Engineer: The site on this LytTR family transcriptional regulator from Emticicia mixes greasy side chains with charged ones, spread over strands, loops and a helix. How does a 92-residue helical minibinder cover the first kind while accommodating the second?

The target sequence is: MTTPLPNPVIFLNKRTMVYANEITLVEADVNYIKIHFEEKAPLMIAVTLKKIESLFEEHGFLRIHKKFLINLSYANSALLKNETINFPGNVSIKVSRRKRSTLRKNLKKQK

The starting binder is: MKEDFVELLAELEERRSLLAGDNTERVKEFGRNQAHVVLRFAEDNGISTEEVLQMLRAFANYFKRNGSTERSRSAIIFLEALIEAVEELDRQ

In silico complex, binder last:
């Protein structure tokens, strides 16, 4: 399988496209998602996390909480401390015991 | 502008959705006929053919992951026909 070194894109709806490598995490908020970026302001989109989860998982994201889908590429820059993973912008997510094991396994694969 | 390109794709898909009866061959023909429109727009906006194909495939994937409806299937048929036509034009 040969893939150029691209900025992968994801359609969130028919009119909204985002670049996966710019996103640190996706947060659910009832009928909206809040997309957190490394270098720009968050984006609110009227879709559910369930609807778009599989699109993001194809691009190295992992659902670690019912409200959170994280980009594993940015997880190495976040410290896993006392059951919590921390992201830039003071976003801290408590991770269940089972999901912590899954997260650590996935982070080792990315090395 | 890539935002303008996304708007073009949304408009083309909307026009596709207005085809009566979702006839598969009509949908494919419509898709093939949009290749030169998409490539001309891309050229005018500095978007490479590789980027066009990347965006088209991502748009098709959106429908593949988010629907099992007749409308989603027709959108996929449209986009795959468009992708194939763009690939063929790119080889020339």
């Amino acid at each position: 399988m040969t893939t150029p070194l691209p900025n992968p894109v994801i359609f969130l709806n028919k009119r909204t496209m985002v670049y996966a490598n710019e996103i640190t995490l996706v947060e659910a908020d009832v009928n909206y998602i809040k997309i957190h970026f490394e270098e720009k302001a968050p984006l609110m989109i009227a879709v559910t996390l369930k609807k778009i989860e599989s699109l993001f998982e194809e691009h190295g994201f992992l659902r670690i909480h019912k409200k959170f889908l994280i980009n594993l590429s940015y997880a190495n820059s976040a410290l896993l401390k006392n059951e919590t993973i921390n992201f830039p912008g003071n976003v801290s997510i408590k991770v269940s015991r089972r999901k912590r094991s899954t997260l650590r396994k996935n982070l080792k694969k990315q090395k | 502008m890539k935002e303008d390109f996304v708007e073009l794709l949304a408009e083309l898909e909307e026009r596709r959705s207005l085809l009566a009866g979702d006839n598969t061959e009509r949908v494919k023909e419509f898709g093939r006929n949009q290749a030169h429109v998409v490539l001309r727009f891309a050229e005018d906006n500095g978007i490479s053919t590789e980027e066009v194909l990347q965006m088209l495939r991502a748009f098709a994937n959106y429908f593949k992951r988010n629907g099992s409806t007749e409308r989603s299937r027709s959108a996929i048929i449209f986009l795959e026909a468009l992708i194939e036509a763009v690939e063929e034009l790119d080889r020339q």

Analyst: Every structure and binding change here is computed, not measured in the lab. Initially, the binder's first and third helices meet the target's strand residues Val9, Phe11 and Met17 and its loop residues Lys14 and Arg15. The third also reaches the target's helix at Lys51, Leu55 and Glu58. Each design is built on the current lead and compared with it.

Engineer: Does Ala10Lys cost us anything in binding?

Analyst: Yes, predicted binding falls sharply. Ala10, in the first helix, rests against the target's Arg15, and with lysine no reliable complex emerges. A long, positive side chain probably crowds and repels that arginine.

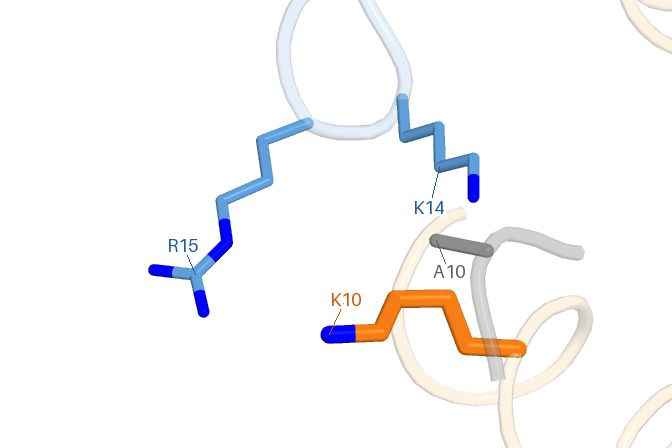
Ala10Lys near the target's Lys14 and Arg15, with the old side chain gray, the new one orange and target residues blue. Dashes in these pictures mark polar contacts in a single prediction; the text goes by what most predictions agree on, which may be fewer bonds.

Engineer: Should I expect Leu9Phe + Arg65Ile + Asn66His to leave binding intact, or change it?

Analyst: Expect a change, much for the worse. Leu9 grazes the target's Phe11, whereas Phe9 finds no lasting contact. Ile65 keeps the target's Leu55 but gives up the salt bridge to its Glu58, and His66 still meets its Lys51. Despite new contacts elsewhere, the binder's Glu7 and Glu14 both lose their salt bridges to the target's Arg15. The interface seems to shift, but no single swap can be blamed.

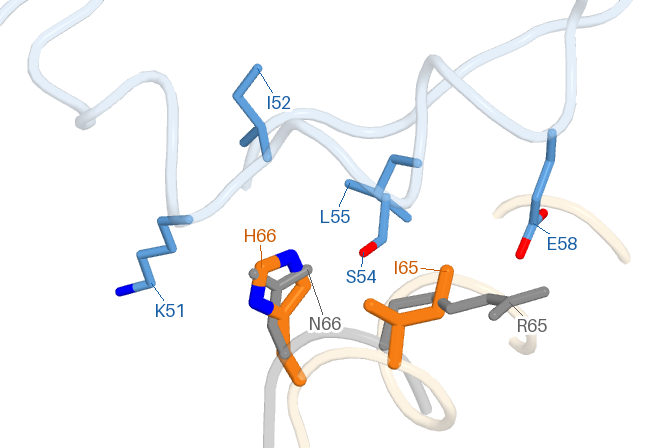
Arg65Ile and Asn66His beside the target's Lys51, Leu55 and Glu58.

Engineer: Is the Glu50Asp variant a stronger binder than the current lead?

Analyst: No, it is predicted to be about equivalent. Glu50, in the third helix, only brushes the target's Pro4, and the shorter aspartate has no consistent partner. That contact apparently matters little.

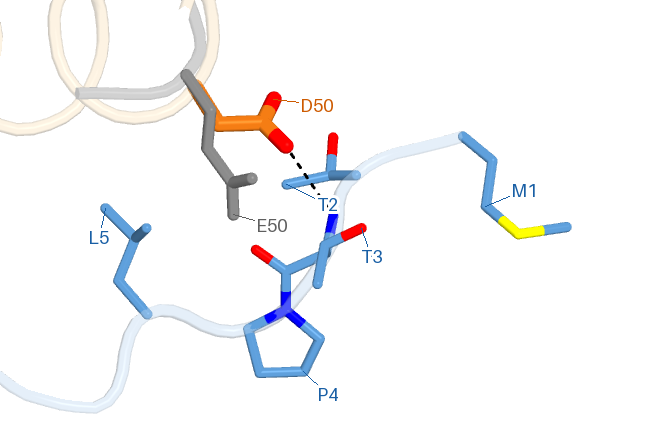
Glu50Asp near the target's N-terminal residues, including Pro4 and Leu5.

Engineer: Which direction does binding move with Arg65Val?

Analyst: Upward in the prediction, so this becomes the current lead. Arg65, in the third helix, lies against the target's Leu55 and forms a salt bridge with its Glu58. Valine keeps only the Leu55 contact. A compact hydrophobic group may suit that leucine better, and an exposed salt bridge often earns little once the costs of shedding water and immobilizing a flexible chain are paid.

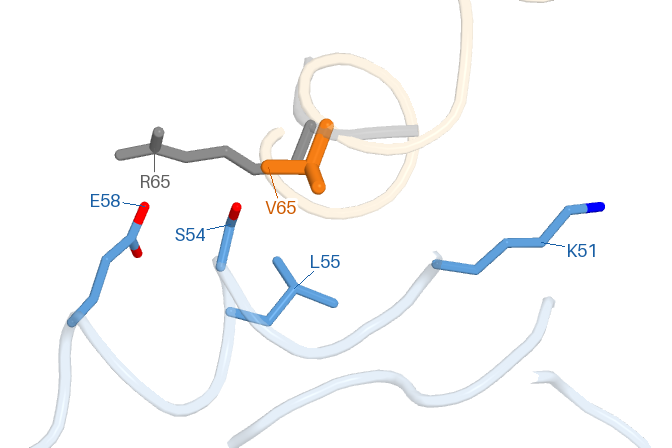
Arg65Val beside the target's Leu55 and Glu58.

Engineer: Does Glu14Asp + Phe59Gln + Asn61His reduce the binder's affinity?

Analyst: Yes, it reduces predicted affinity. Asp14 keeps the salt bridge to the target's Arg15 and adds one to its Lys14. His61 retains the hydrogen bond to the target's Glu58 and gains packing there and on Leu55. But Gln59 touches only the target's Phe11, and both it and the binder's Phe63 lose hold of the target's Lys14. Lost hydrophobic cover may outweigh the gains, though the swaps aren't separated.

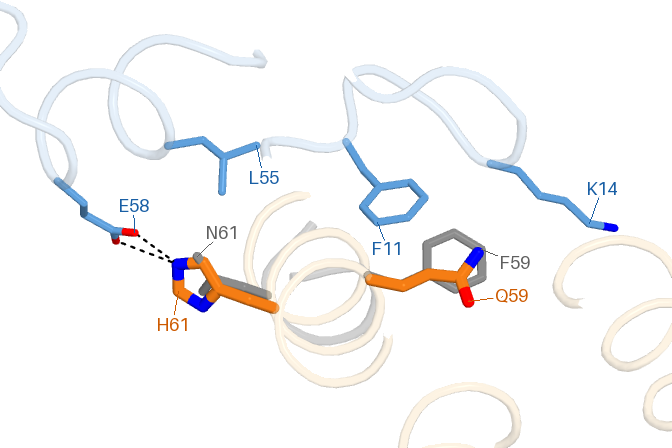
Asn61His and Phe59Gln with the target's Phe11, Lys14, Leu55 and Glu58.

Engineer: Do we give up any binding with Tyr62His?

Analyst: Yes, a great deal, by prediction. Tyr62, in the third helix, lies across the target's Phe11, Leu12 and Asn13. Histidine adds a hydrogen bond to the Phe11 backbone but no longer reaches Leu12. The smaller, more polar ring probably covers this strand too poorly for that bond to compensate.

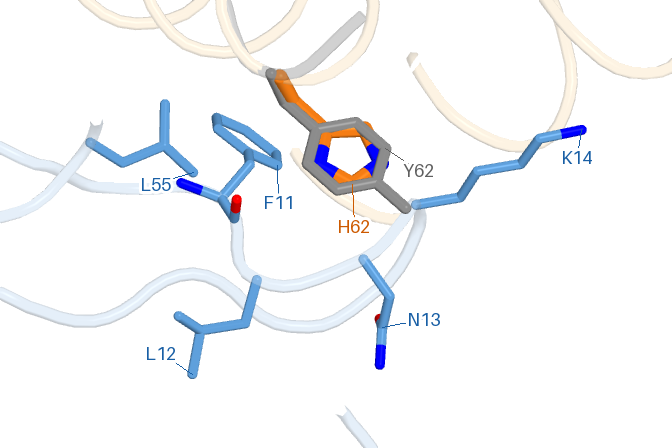
Tyr62His against the target's Phe11, Leu12 and Asn13.

Engineer: Will Lys2Val leave binding intact, or change it?

Analyst: It leaves predicted binding essentially intact. At the start of the first helix, Lys2 skims the target's Tyr19, and valine skims both Tyr19 and Met17. Neither engages firmly, which may be why the charge hardly matters.

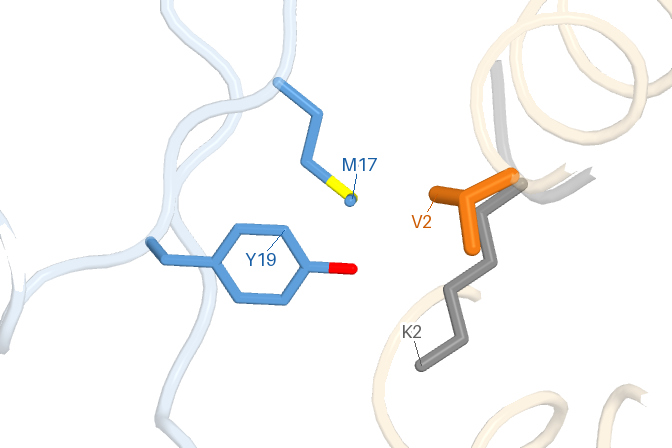
Lys2Val near the target's Met17 and Tyr19.

Engineer: Does Val6Arg + Glu14Leu + Arg71Gln bind more strongly than the current lead?

Analyst: No, it is modelled as far weaker. Val6 nestles among the target's Phe11, Arg15 and Met17. Arginine keeps those, adding Thr16 and a hydrogen bond to the Arg15 backbone. However, Leu14 cannot form a salt bridge, and the binder's Glu7 and Ala10 also lose the target's Arg15. Gln71, in the fourth helix, removes a positive charge near the target's Lys14. Disruption around Arg15 is a plausible cause, without singling out one swap.

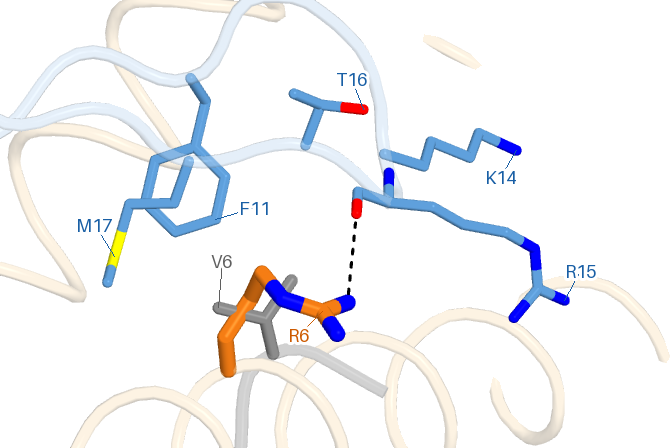
Val6Arg among the target's Phe11, Arg15, Thr16 and Met17.

Engineer: Which way does binding go with Glu50Ala?

Analyst: Nowhere; the prediction stays about flat. In the current lead, Glu50 leans on the target's Leu5. Alanine drops that contact, and the binder's Asn66 slips off the target's Lys51. As with aspartate, position 50 looks dispensable for binding.

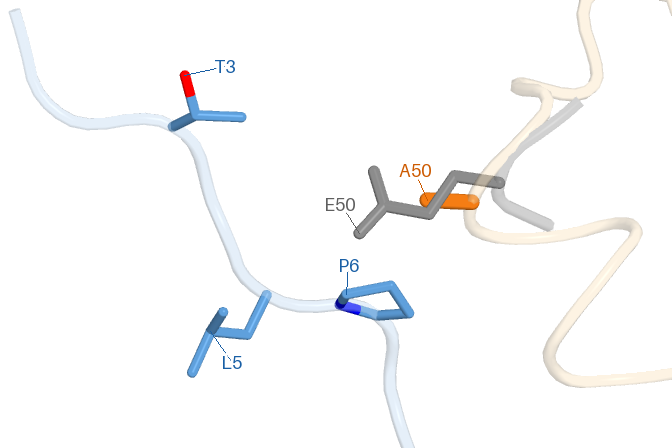
Glu50Ala near the target's Thr3, Leu5 and Pro6.

Engineer: Does Phe59Arg + Tyr62Met + Arg71Gln lower affinity?

Analyst: Yes, computed affinity drops. Arg59 preserves contact with the target's Phe11 and Lys14 and hydrogen-bonds to the latter's backbone. Met62 trades the target's Leu12 for Lys14, while Gln71 again removes a like charge. The binder's Ala10 and Glu14 both let go of the target's Arg15. Replacing both rings may unsettle the fit, but the individual effects are unknown.

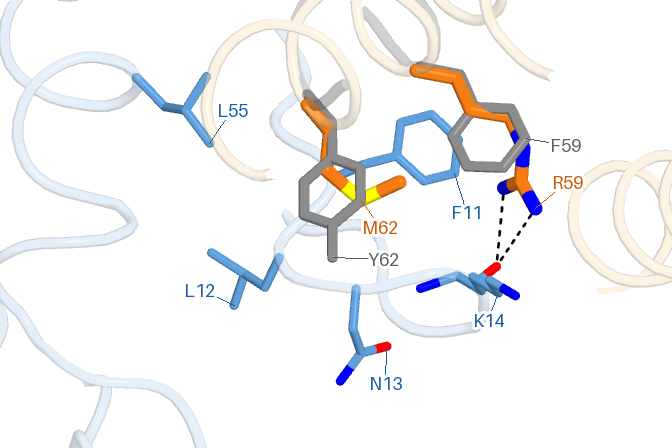
Tyr62Met and Phe59Arg along the target's Phe11, Leu12, Asn13 and Lys14.

Engineer: Does Phe59Asn cost us any binding?

Analyst: Yes, the predicted loss is large. Phe59, in the third helix, covers the target's Phe11 and Lys14, and with asparagine the binder finds no dependable placement. A short amide is probably a poor partner for an aromatic ring and the hydrocarbon stem of a lysine.

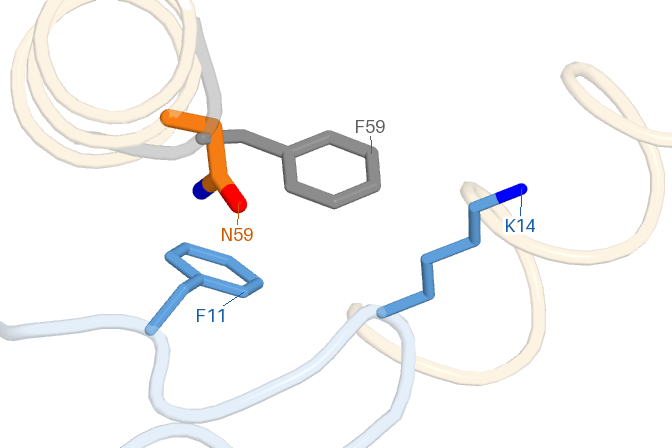
Phe59Asn, overlaid on the earlier design's pose, with the target's Phe11 and Lys14.

Engineer: Should I expect Tyr62Phe to preserve binding, or change it?

Analyst: Expect it to stay about the same. Phenylalanine makes the same contacts as tyrosine, with the target's Phe11, Leu12 and Asn13. Taken with the histidine result, this suggests that the six-membered hydrophobic ring matters and the hydroxyl is optional. The current lead keeps tyrosine.

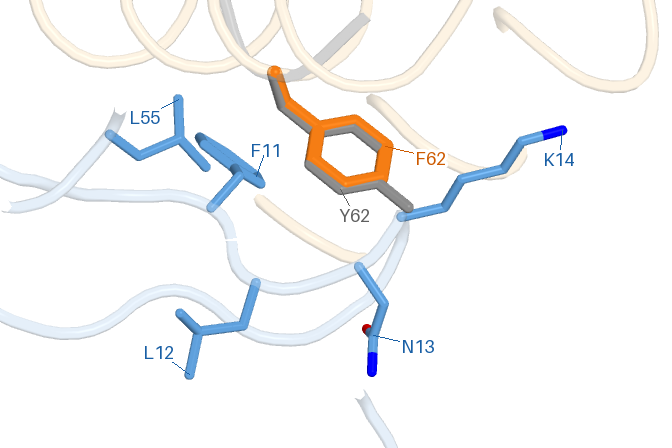
Tyr62Phe against the target's Phe11, Leu12 and Asn13.

Engineer: Is the Val6Asp variant a stronger binder than the current lead?

Analyst: No, it is predicted to be much weaker. Valine's contacts with the target's Phe11, Arg15 and Met17 give way to no credible bound arrangement. Although the arginine might seem to invite an acid, burying a carboxylate against phenylalanine and methionine probably costs too much.

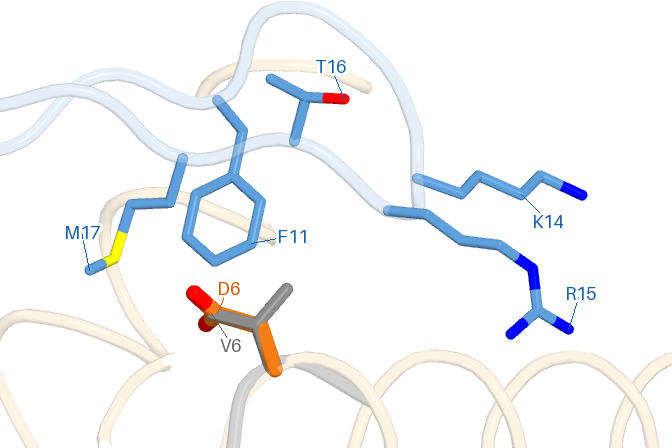
Val6Asp, overlaid on the earlier design's pose, with the target's Phe11, Arg15 and Met17.

Engineer: In which direction does Glu51Lys + Asn61Arg + Asn66Met move binding?

Analyst: Upward, as modelled, making this the current lead, with Val65 retained. All three sit in the third helix. The binder's Glu51 has no stable partner, but lysine there hydrogen-bonds to the backbone of the target's Asn7. Arg61 turns a hydrogen bond with the target's Glu58 into a salt bridge with packing. Met66 extends from the target's Lys51 to its hydrophobic Ile52. Each is chemically sensible, but the credit belongs to the set.

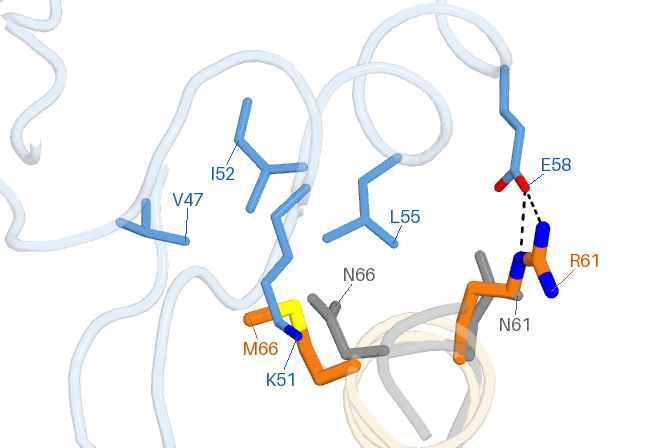
Asn66Met and Asn61Arg facing the target's Lys51, Ile52, Leu55 and Glu58.

Engineer: Does Phe59Leu reduce affinity?

Analyst: No, predicted affinity is about unchanged, so phenylalanine stays. Leucine keeps the target's Phe11 but loses its Lys14, while the binder's Glu7 and Arg61 pick up contacts with the target's Arg15 and Leu55, respectively. Set against asparagine, this suggests position 59 needs hydrophobic bulk more than an aromatic ring.

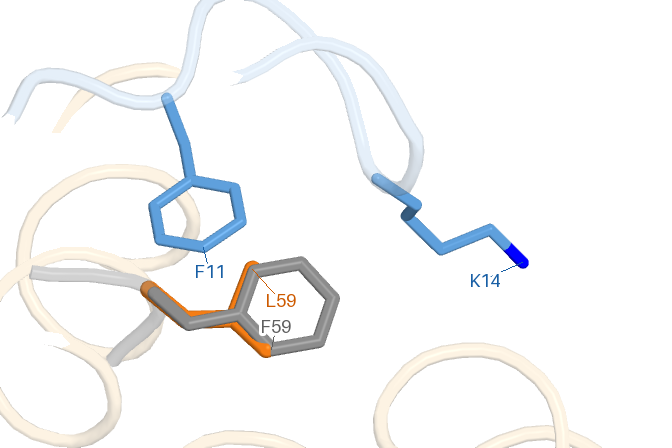
Phe59Leu beside the target's Phe11 and Lys14.

Engineer: Is there a binding cost to Tyr62Arg?

Analyst: Yes, a severe one is predicted. Where tyrosine spans the target's Phe11, Leu12 and Asn13, arginine yields no convincing complex. A flexible, charged chain probably cannot replace the ring's nonpolar face, and the target's nearby Lys14 may repel it.

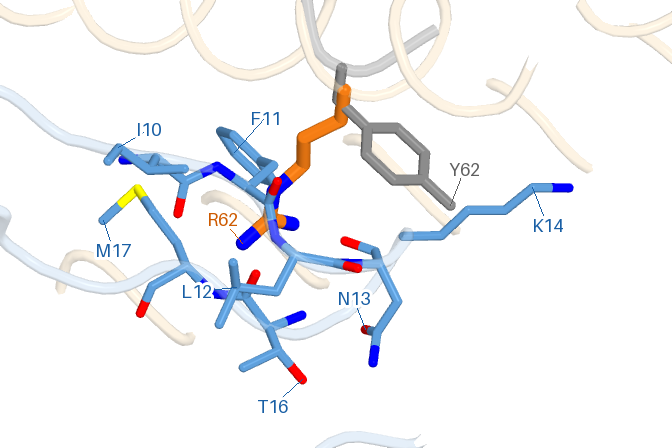
Tyr62Arg, overlaid on the earlier design's pose, with the target's Phe11, Leu12, Asn13 and Lys14.

Engineer: Which design comes out best overall?

Analyst: The one carrying Glu51Lys + Asn61Arg + Arg65Val + Asn66Met. Its predicted binding is far better than the starting binder's, and its interface is modelled with confidence.

Its sequence is: MKEDFVELLAELEERRSLLAGDNTERVKEFGRNQAHVVLRFAEDNGISTEKVLQMLRAFARYFKVMGSTERSRSAIIFLEALIEAVEELDRQ

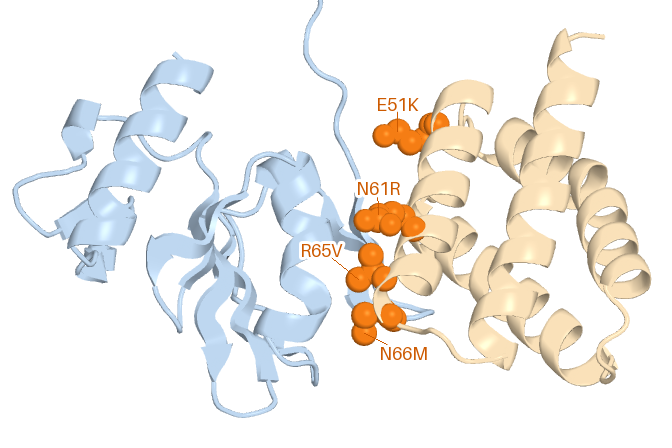
The whole final complex, with the target pale blue, the binder pale orange and side chains that differ from the start as orange spheres.

Engineer: So what does this target want from a binder?

Analyst: The predictions favor hydrophobic cover around the target's Phe11. On the binder, that means valine at 6, phenylalanine or leucine at 59, and tyrosine or phenylalanine at 62, with Met55, Ala58 and Phe63 contributing nearby contacts. Beside the target's Arg15, they favor keeping the small Ala10, and the best design retains Glu14 as a salt-bridge partner.

Toward the target's helix, they favor valine over arginine at binder position 65, against Leu55. As a group, they also favor arginine at 61 for the target's Glu58, methionine at 66 for its Lys51 and Ile52, and lysine at 51 for its Asn7 backbone. Binder positions 2 and 50 tolerate the swaps tried.

They argue against lysine at 10, aspartate at 6, asparagine at 59, and histidine or arginine at 62. An extra hydrogen bond or salt bridge does not appear to make up for disturbing the central hydrophobic contacts.